# Substitutions in a minibinder against a Bacillus ArsR-family regulator

The target was an ArsR-family transcriptional regulator from Bacillus: MQKTILEIEKVSSILKLLGDKTRLAMMRMVYEQEYCVCNFVDIFEMSQPSISQHVRKLKDAGLVKEERRGQWIYYSINNESEYYELIQDVIRHVALPQGADTCDDNCCN

The starting design was a 65-residue minibinder: SEEELARHFFQYFHNVRRKAKKKGMTLAEAQALIRKEGAEFVDFMGVTMEQMRAPFEEFGEEVLQ

The predicted pose of the binder on its target:
Amino acid sequence: MQKTILEIEKVSSILKLLGDKTRLAMMRMVYEQEYCVCNFVDIFEMSQPSISQHVRKLKDAGLVKEERRGQWIYYSINNESEYYELIQDVIRHVALPQGADTCDDNCCN
Amino acid sequence: SEEELARHFFQYFHNVRRKAKKKGMTLAEAQALIRKEGAEFVDFMGVTMEQMRAPFEEFGEEVLQ
């Protein structure tokens, strides 16, 4: 694994982004497996647009990948991000949100 | 884009419908949810409530079906 020297302003921005509890938990989740927006809605008990705003911020920063499967949008961690090792170092201290490992069945039906 | 709006609206519709049915909402409660989350949806997508009025009205009539 390569260690990359990152600009302080960019690292500061990433850390500010992860300072939100919802976005931090989302990163912890997508590190384990992909999720559809409805999975996040169920776990965080938030409106779909609110969830989508958080995910958009993560996507725009290059931290998650978006995949379109028909009408559905799935999100997974971007392991090609220049911030990937930084993210790993942060989220290894974060517990998986309750219910995240059981939400694969009916959400996107 | 138009395609992006359609995908996000589909997911929005799906999730409001799931909530309404899961919680056994009355039609009035479901329509109130549509209005509340619809305001958030238009803000997220960068559209106006006027642009979305007809889709939201149609959705409100079908939400529990």
């Amino acid at each position: 694994m390569q260690k990359t020297i990152l600009e302080i302003e960019k690292v500061s921005s990433i850390l500010k982004l992860l300072g939100d509890k919802t976005r931090l938990a989302m990163m912890r989740m997508v590190y384990e497996q992909e999720y559809c927006v409805c999975n996040f809605v169920d776990i965080f008990e938030m409106s779909q647009p609110s969830i989508s705003q958080h995910v958009r911020k993560l996507k725009d920063a290059g931290l998650v990948k978006e995949e379109r499967r028909g009408q559905w949008i799935y999100y997974s961690i971007n392991n090609e991000s220049e911030y990937y090792e930084l993210i790993q170092d942060v989220i290894r201290h974060v517990a998986l949100p309750q219910g995240a490992d059981t939400c694969d069945d009916n959400c996107c039906n | 884009s138009e395609e992006e709006l359609a995908r996000h609206f589909f997911q929005y519709f799906h999730n409001v419908r799931r909530k309404a049915k899961k919680k056994g909402m009355t039609l009035a409660e479901a329509q109130a949810l549509i209005r509340k989350e619809g305001a958030e949806f238009v803000d997220f997508m960068g559209v106006t409530m006027e642009q979305m009025r007809a889709p939201f009205e149609e959705f409100g009539e079908e939400v529990l079906q």

The binder met the target with two helices. Helix 1 ran across target strand residues Arg68, Trp72 and Ile73 and on toward Gln48, Asp42 and Cys107. Helix 2 lay against the target's Ser47 and the helix that follows it, from Pro49 to Arg56. All structures and binding outcomes here were computed, not measured.

## Step 1: E37K

Binder Glu37, on helix 2, rested against target Ser47. With lysine there, predicted affinity was far lower, and the variant could not be placed reliably. A long, positively charged side chain may be unwelcome beside this loop.

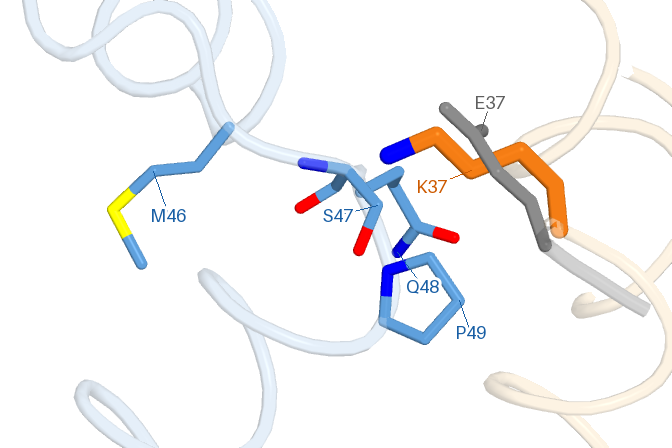
E37K overlaid on the earlier pose, with the old side chain gray, the new one orange and target Met46 through Pro49 blue. Here and below, any dashes link polar atoms that lie close in one sampled model; only those that persist from model to model count as bonds in the text.

## Step 2: F44L

Leucine replaced binder Phe44, which covered target Ser52, Gln53 and Arg56 and hydrogen-bonded to Arg56 through its backbone. Predicted binding was reduced. No dependable pose emerged, but leucine probably covered this helix face less well than a flat ring.

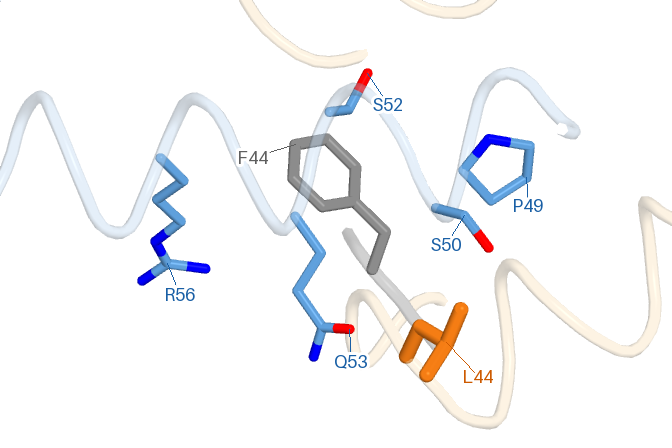
F44L beside target Ser52, Gln53 and Arg56.

## Step 3: F41G

Binder Phe41, which only grazed target Gln48 and Pro49, became glycine. The variant came out far behind in the prediction, with its placement uncertain. Such light contact hardly explains the loss; glycine may have loosened helix 2 or left a cavity in the binder.

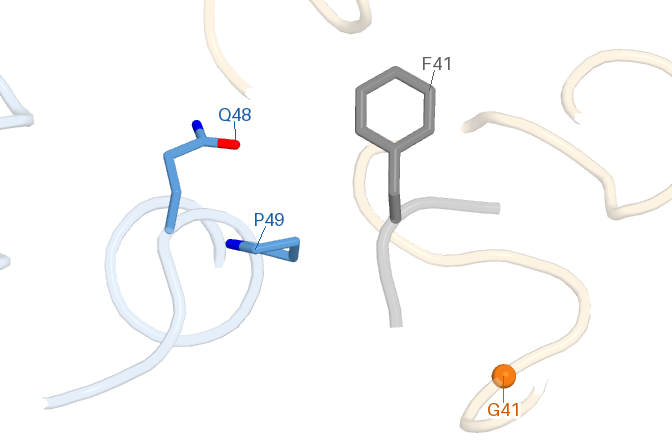
F41G overlaid on the earlier pose, near target Gln48 and Pro49.

## Step 4: H8I

On helix 1, binder His8 leaned on target Ile73. Isoleucine in its place was computed to be strongly unfavorable and gave no trustworthy complex. A side chain branched at the beta carbon may fit poorly where the flat imidazole sat.

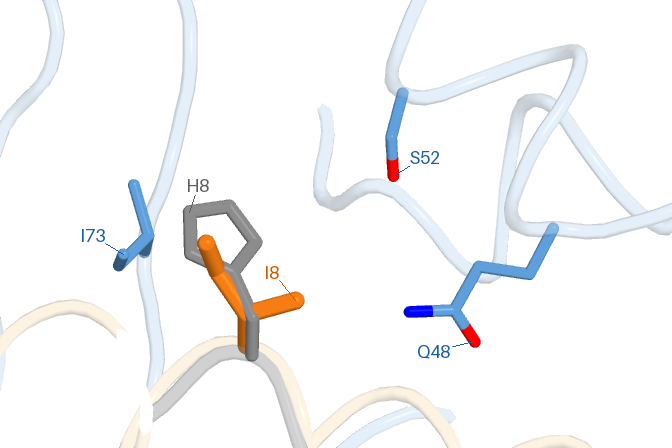
H8I with target Gln48, Ser52 and Ile73.

## Step 5: Q11L

Binder Gln11, on helix 1, touched target Val37, Trp72 and Ile73 and hydrogen-bonded to the Ile73 backbone. With leucine, predicted binding was greatly improved, and this variant replaced the start as the incumbent.

Leu11 gave up that bond and settled against target Gln48, Trp72 and Ile73. The backbone of binder Tyr12 gained a hydrogen bond to Gln48, while binder Asn15 shifted from target Cys38 to Val41. Burying a nonpolar side chain against Trp72 and Ile73 probably outweighed the lost polar contact.

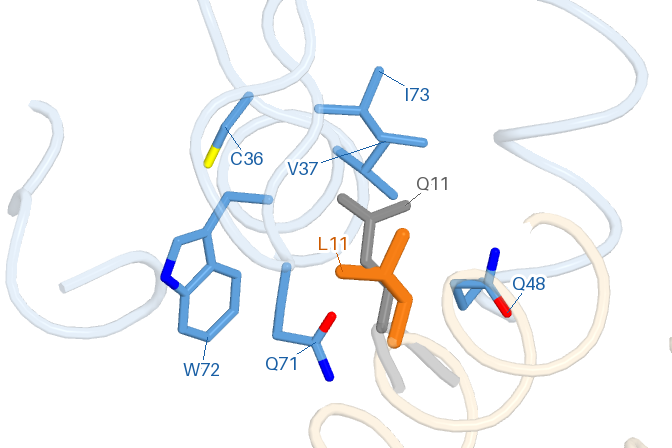
Q11L among target Val37, Gln48, Trp72 and Ile73.

## Step 6: N15S

Binder Asn15, now against target Val41 and Gln48, was shortened to serine. Predicted binding was essentially unchanged, and asparagine stayed. Ser15 kept only Gln48, but binder Arg18 gained a salt bridge to target Asp104, and binder Lys19 a hydrogen bond to the target's Met46 backbone. These may have offset the lost packing.

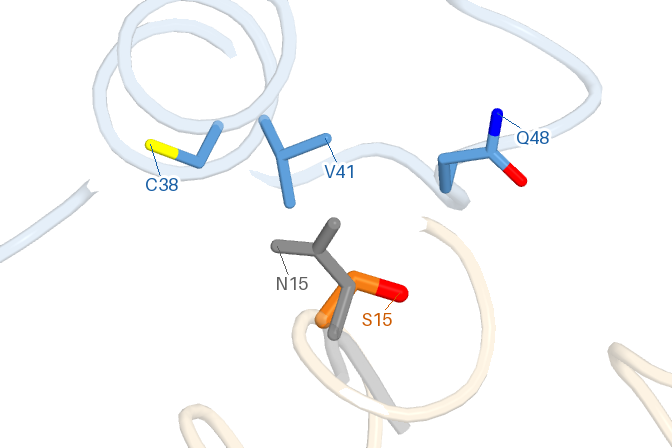
N15S near target Cys38, Val41 and Gln48.

## Step 7: L11V

Valine replaced binder Leu11, which sat against target Gln48, Trp72 and Ile73. The variant was far inferior by the score. Val11 no longer reached Ile73, and the hydrogen bonds from binder Arg7 to target Gly70 and binder Tyr12 to target Gln48 disappeared. Hydrophobicity apparently did not suffice without leucine's reach.

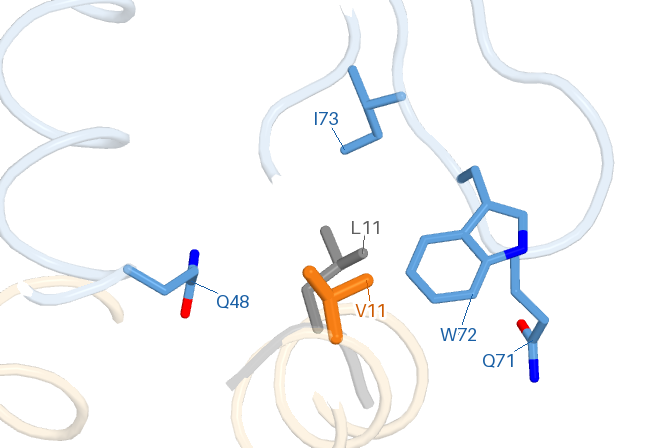
L11V beside target Gln48, Trp72 and Ile73.

## Step 8: L11E

The same leucine, with its contacts to target Gln48, Trp72 and Ile73, became glutamate. Predicted affinity was much lower. Glu11 touched only Gln48, and binder Arg7 lost target Arg68, Gly70 and Gln71, although binder Asn15 and Lys19 gained contacts. A carboxylate was probably too costly to bury against this nonpolar patch.

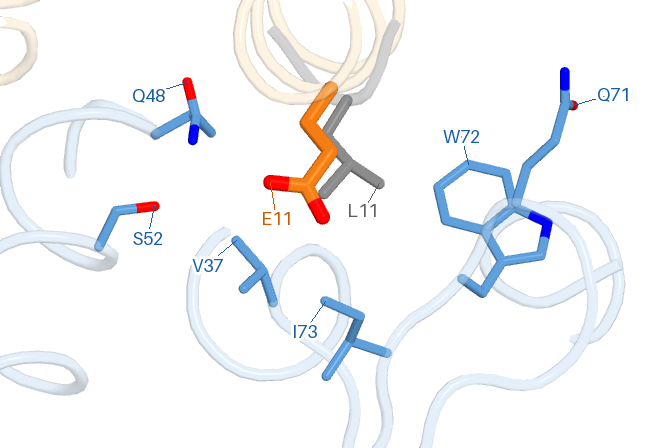
L11E with target Gln48, Gln71, Trp72 and Ile73.

## Step 9: L11S

Serine took the place of binder Leu11 between target Gln48, Trp72 and Ile73. It came out far behind the incumbent in the prediction. Ser11 retained only Gln48, and among other shifts binder Phe41 lost target Pro49. Serine was likely too small and polar to fill the space.

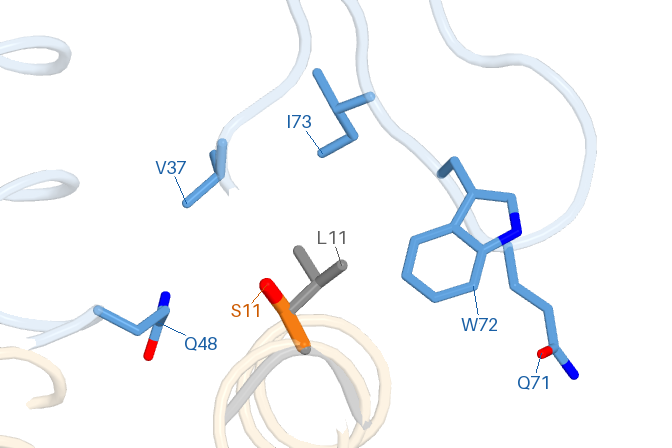
L11S near target Gln48, Trp72 and Ile73.

## Step 10: E40I

Binder Glu40, on helix 2, hydrogen-bonded to target Ser47 and Ser50 and lay against Pro49. Isoleucine there was about level by the score and was not kept. Ile40 held Pro49 without those bonds, while binder Asp43 gained one to target Gln53. The original bonds may have been worth little in competition with water, or the new one compensated.

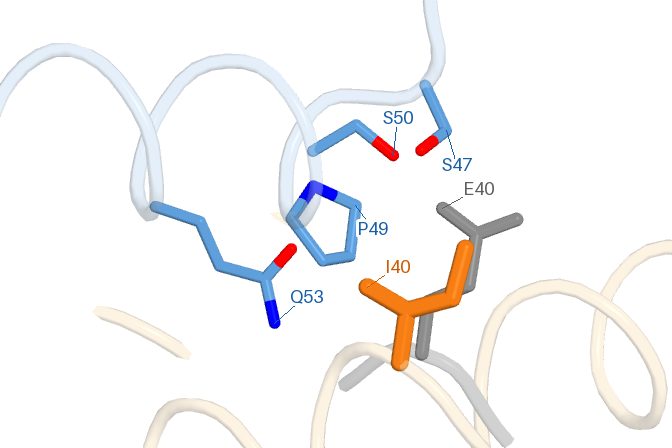
E40I beside target Ser47, Pro49, Ser50 and Gln53.

## Step 11: H8T

In the incumbent, binder His8 only brushed target Gln48, Ser52 and Ile73. Substituting threonine sharply reduced predicted binding. Thr8 just skimmed Gln48, binder Tyr12 and Phe44 lost their backbone hydrogen bonds to the target, and binder Phe41 left target Pro49. Threonine, like isoleucine, is beta-branched, and that shape may have disturbed the seating of both helices.

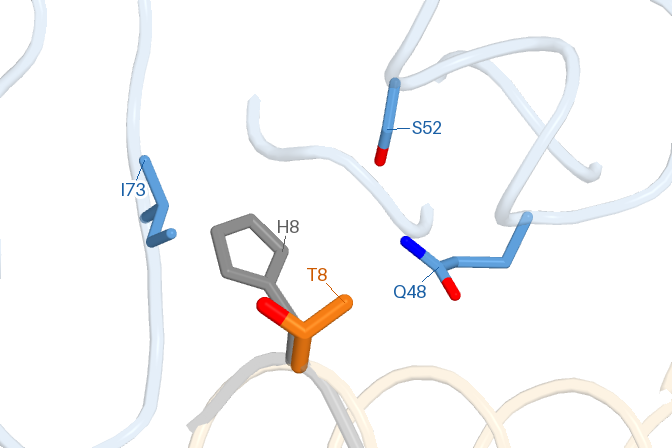
H8T with target Gln48, Ser52 and Ile73.

## Step 12: F44T

Binder Phe44, still spread over target Ser52, Gln53 and Arg56, became threonine. The substitution was computed to be highly unfavorable and left the pose unresolved. Together with the leucine result, this suggested that the surface needs a broad nonpolar partner.

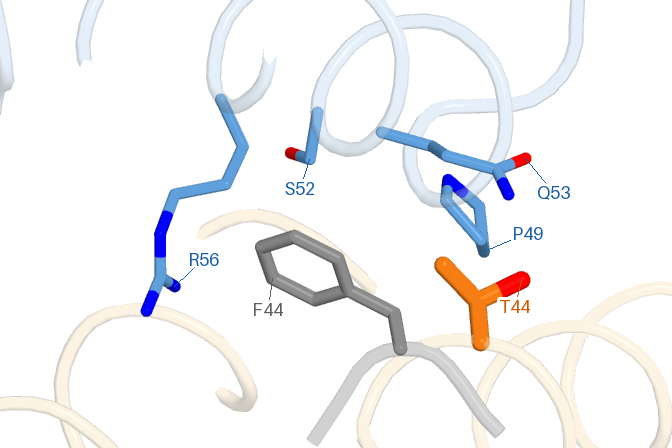
F44T near target Ser52, Gln53 and Arg56.

## Step 13: Y12F

Binder Tyr12 lay against target Pro49, its backbone bonded to Gln48. With phenylalanine, which lacks only the hydroxyl, predicted affinity was higher, and the substitution joined Q11L in the incumbent. Phe12 kept Pro49, though the backbone bond was absent from this model. The contacts did not explain the gain; perhaps the hydroxyl had been partly buried without a partner.

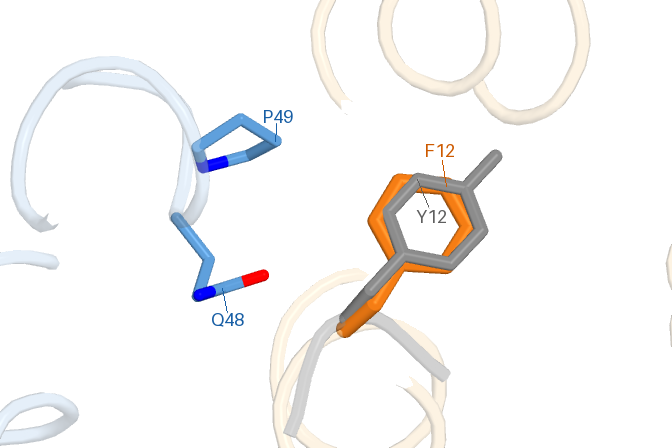
Y12F beside target Gln48 and Pro49.

## Step 14: F13Q

Glutamine replaced binder Phe13, a helix 1 residue with no persistent target contact. The variant came out ahead in the prediction and became the incumbent. Gln13 did not engage the target either, so the benefit was presumably indirect, perhaps through how helix 1 sat within the binder.

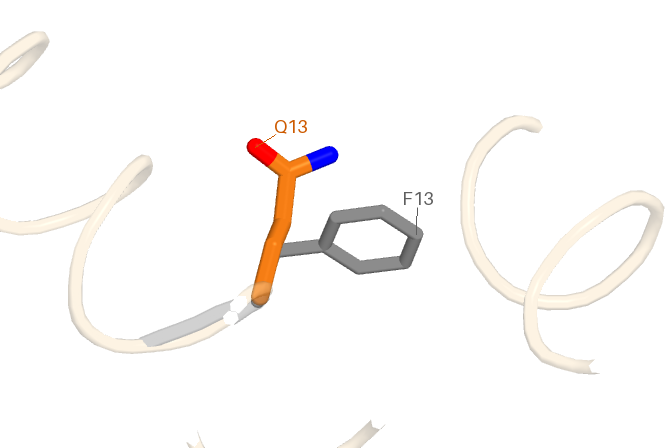
F13Q, with no target residue near enough to draw.

## Step 15: H14F

Binder His14 touched target Trp72 and hydrogen-bonded to the Cys107 backbone. Phenylalanine left predicted binding about the same, so histidine remained. Phe14 contacted target Cys38, Trp72 and Asn106 but lost the Cys107 bond. Binder Phe12 also lost its backbone bond to target Gln48, which had reappeared in the incumbent. Added packing seemed to balance the polar losses.

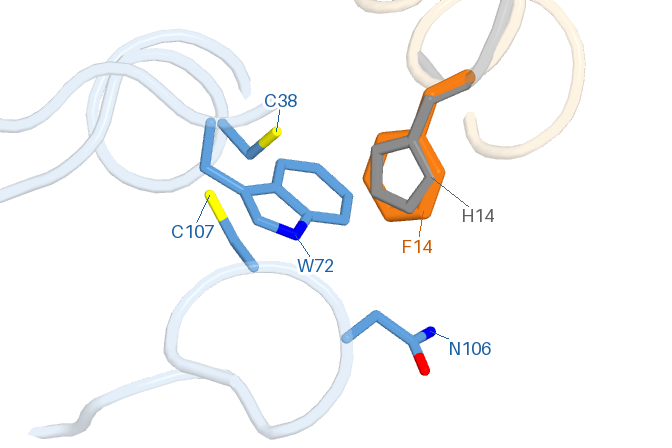
H14F among target Cys38, Trp72, Asn106 and Cys107.

## Step 16: F12L

Binder Phe12, against target Pro49 and backbone-bonded to Gln48, became leucine. This was inferior to the incumbent by the score. Leu12 still touched Pro49, but the bond was gone and binder Phe41 lost that proline. Aromatic rings stack well on proline, which probably favored phenylalanine.

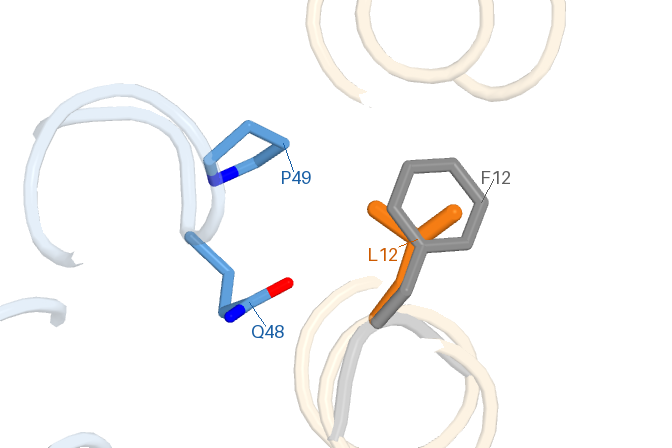
F12L with target Gln48 and Pro49.

## Step 17: F10S

On helix 1, binder Phe10 rested on target Gln71 and Trp72. Predicted affinity was lower with serine. Ser10 hydrogen-bonded to Gln71 but gave up Trp72, and the bond apparently could not repay the lost aromatic packing.

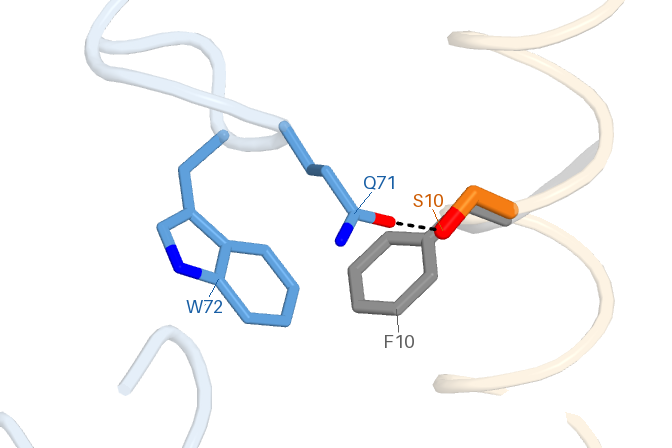
F10S beside target Gln71 and Trp72.

## Step 18: E37N

Binder Glu37, still against target Ser47, became asparagine. Predicted binding was roughly unchanged, and the incumbent stood. Asn37 kept Ser47, while binder Asn15 lost a contact with target Cys38. The negative charge thus seemed dispensable, implying that lysine's penalty came from its own charge or length.

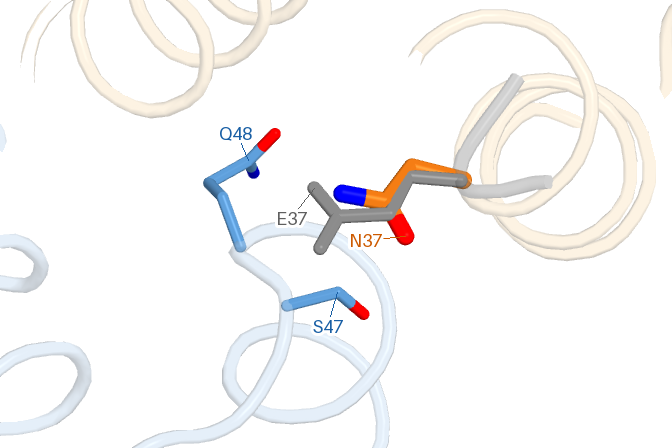
E37N near target Ser47 and Gln48.

## The final design: Q11L+Y12F+F13Q

The best design, far ahead of the start in predicted affinity, was: SEEELARHFFLFQHNVRRKAKKKGMTLAEAQALIRKEGAEFVDFMGVTMEQMRAPFEEFGEEVLQ

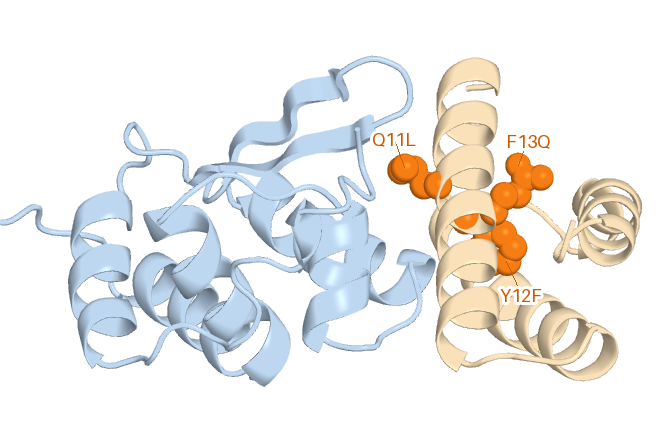
The final complex, with the target pale blue, the binder pale orange and the Q11L+Y12F+F13Q side chains as orange spheres.

In this confidently modelled complex, helix 1 carried much of the interface. The predictions favored leucine at binder position 11 against target Trp72 and Ile73, with phenylalanine at 10 on Gln71 and Trp72 and at 12 on Pro49. On helix 2 they favored phenylalanine at 41, beside target Pro49, and at 44, over Ser52, Gln53 and Arg56. They also preferred histidine at binder position 8 despite its light contact, and glutamine over phenylalanine at 13.

Modelled salt bridges flanked this core, from binder Glu4 to target Arg68 and from binder Arg18 and Lys22 to target Asp42, although no substitution tested them. Binder positions 14, 15, 37 and 40 each tolerated an alternative. The predictions argued against short or polar side chains at 11, beta-branching at 8, lysine at 37, and removing the rings at 10, 12, 41 or 44.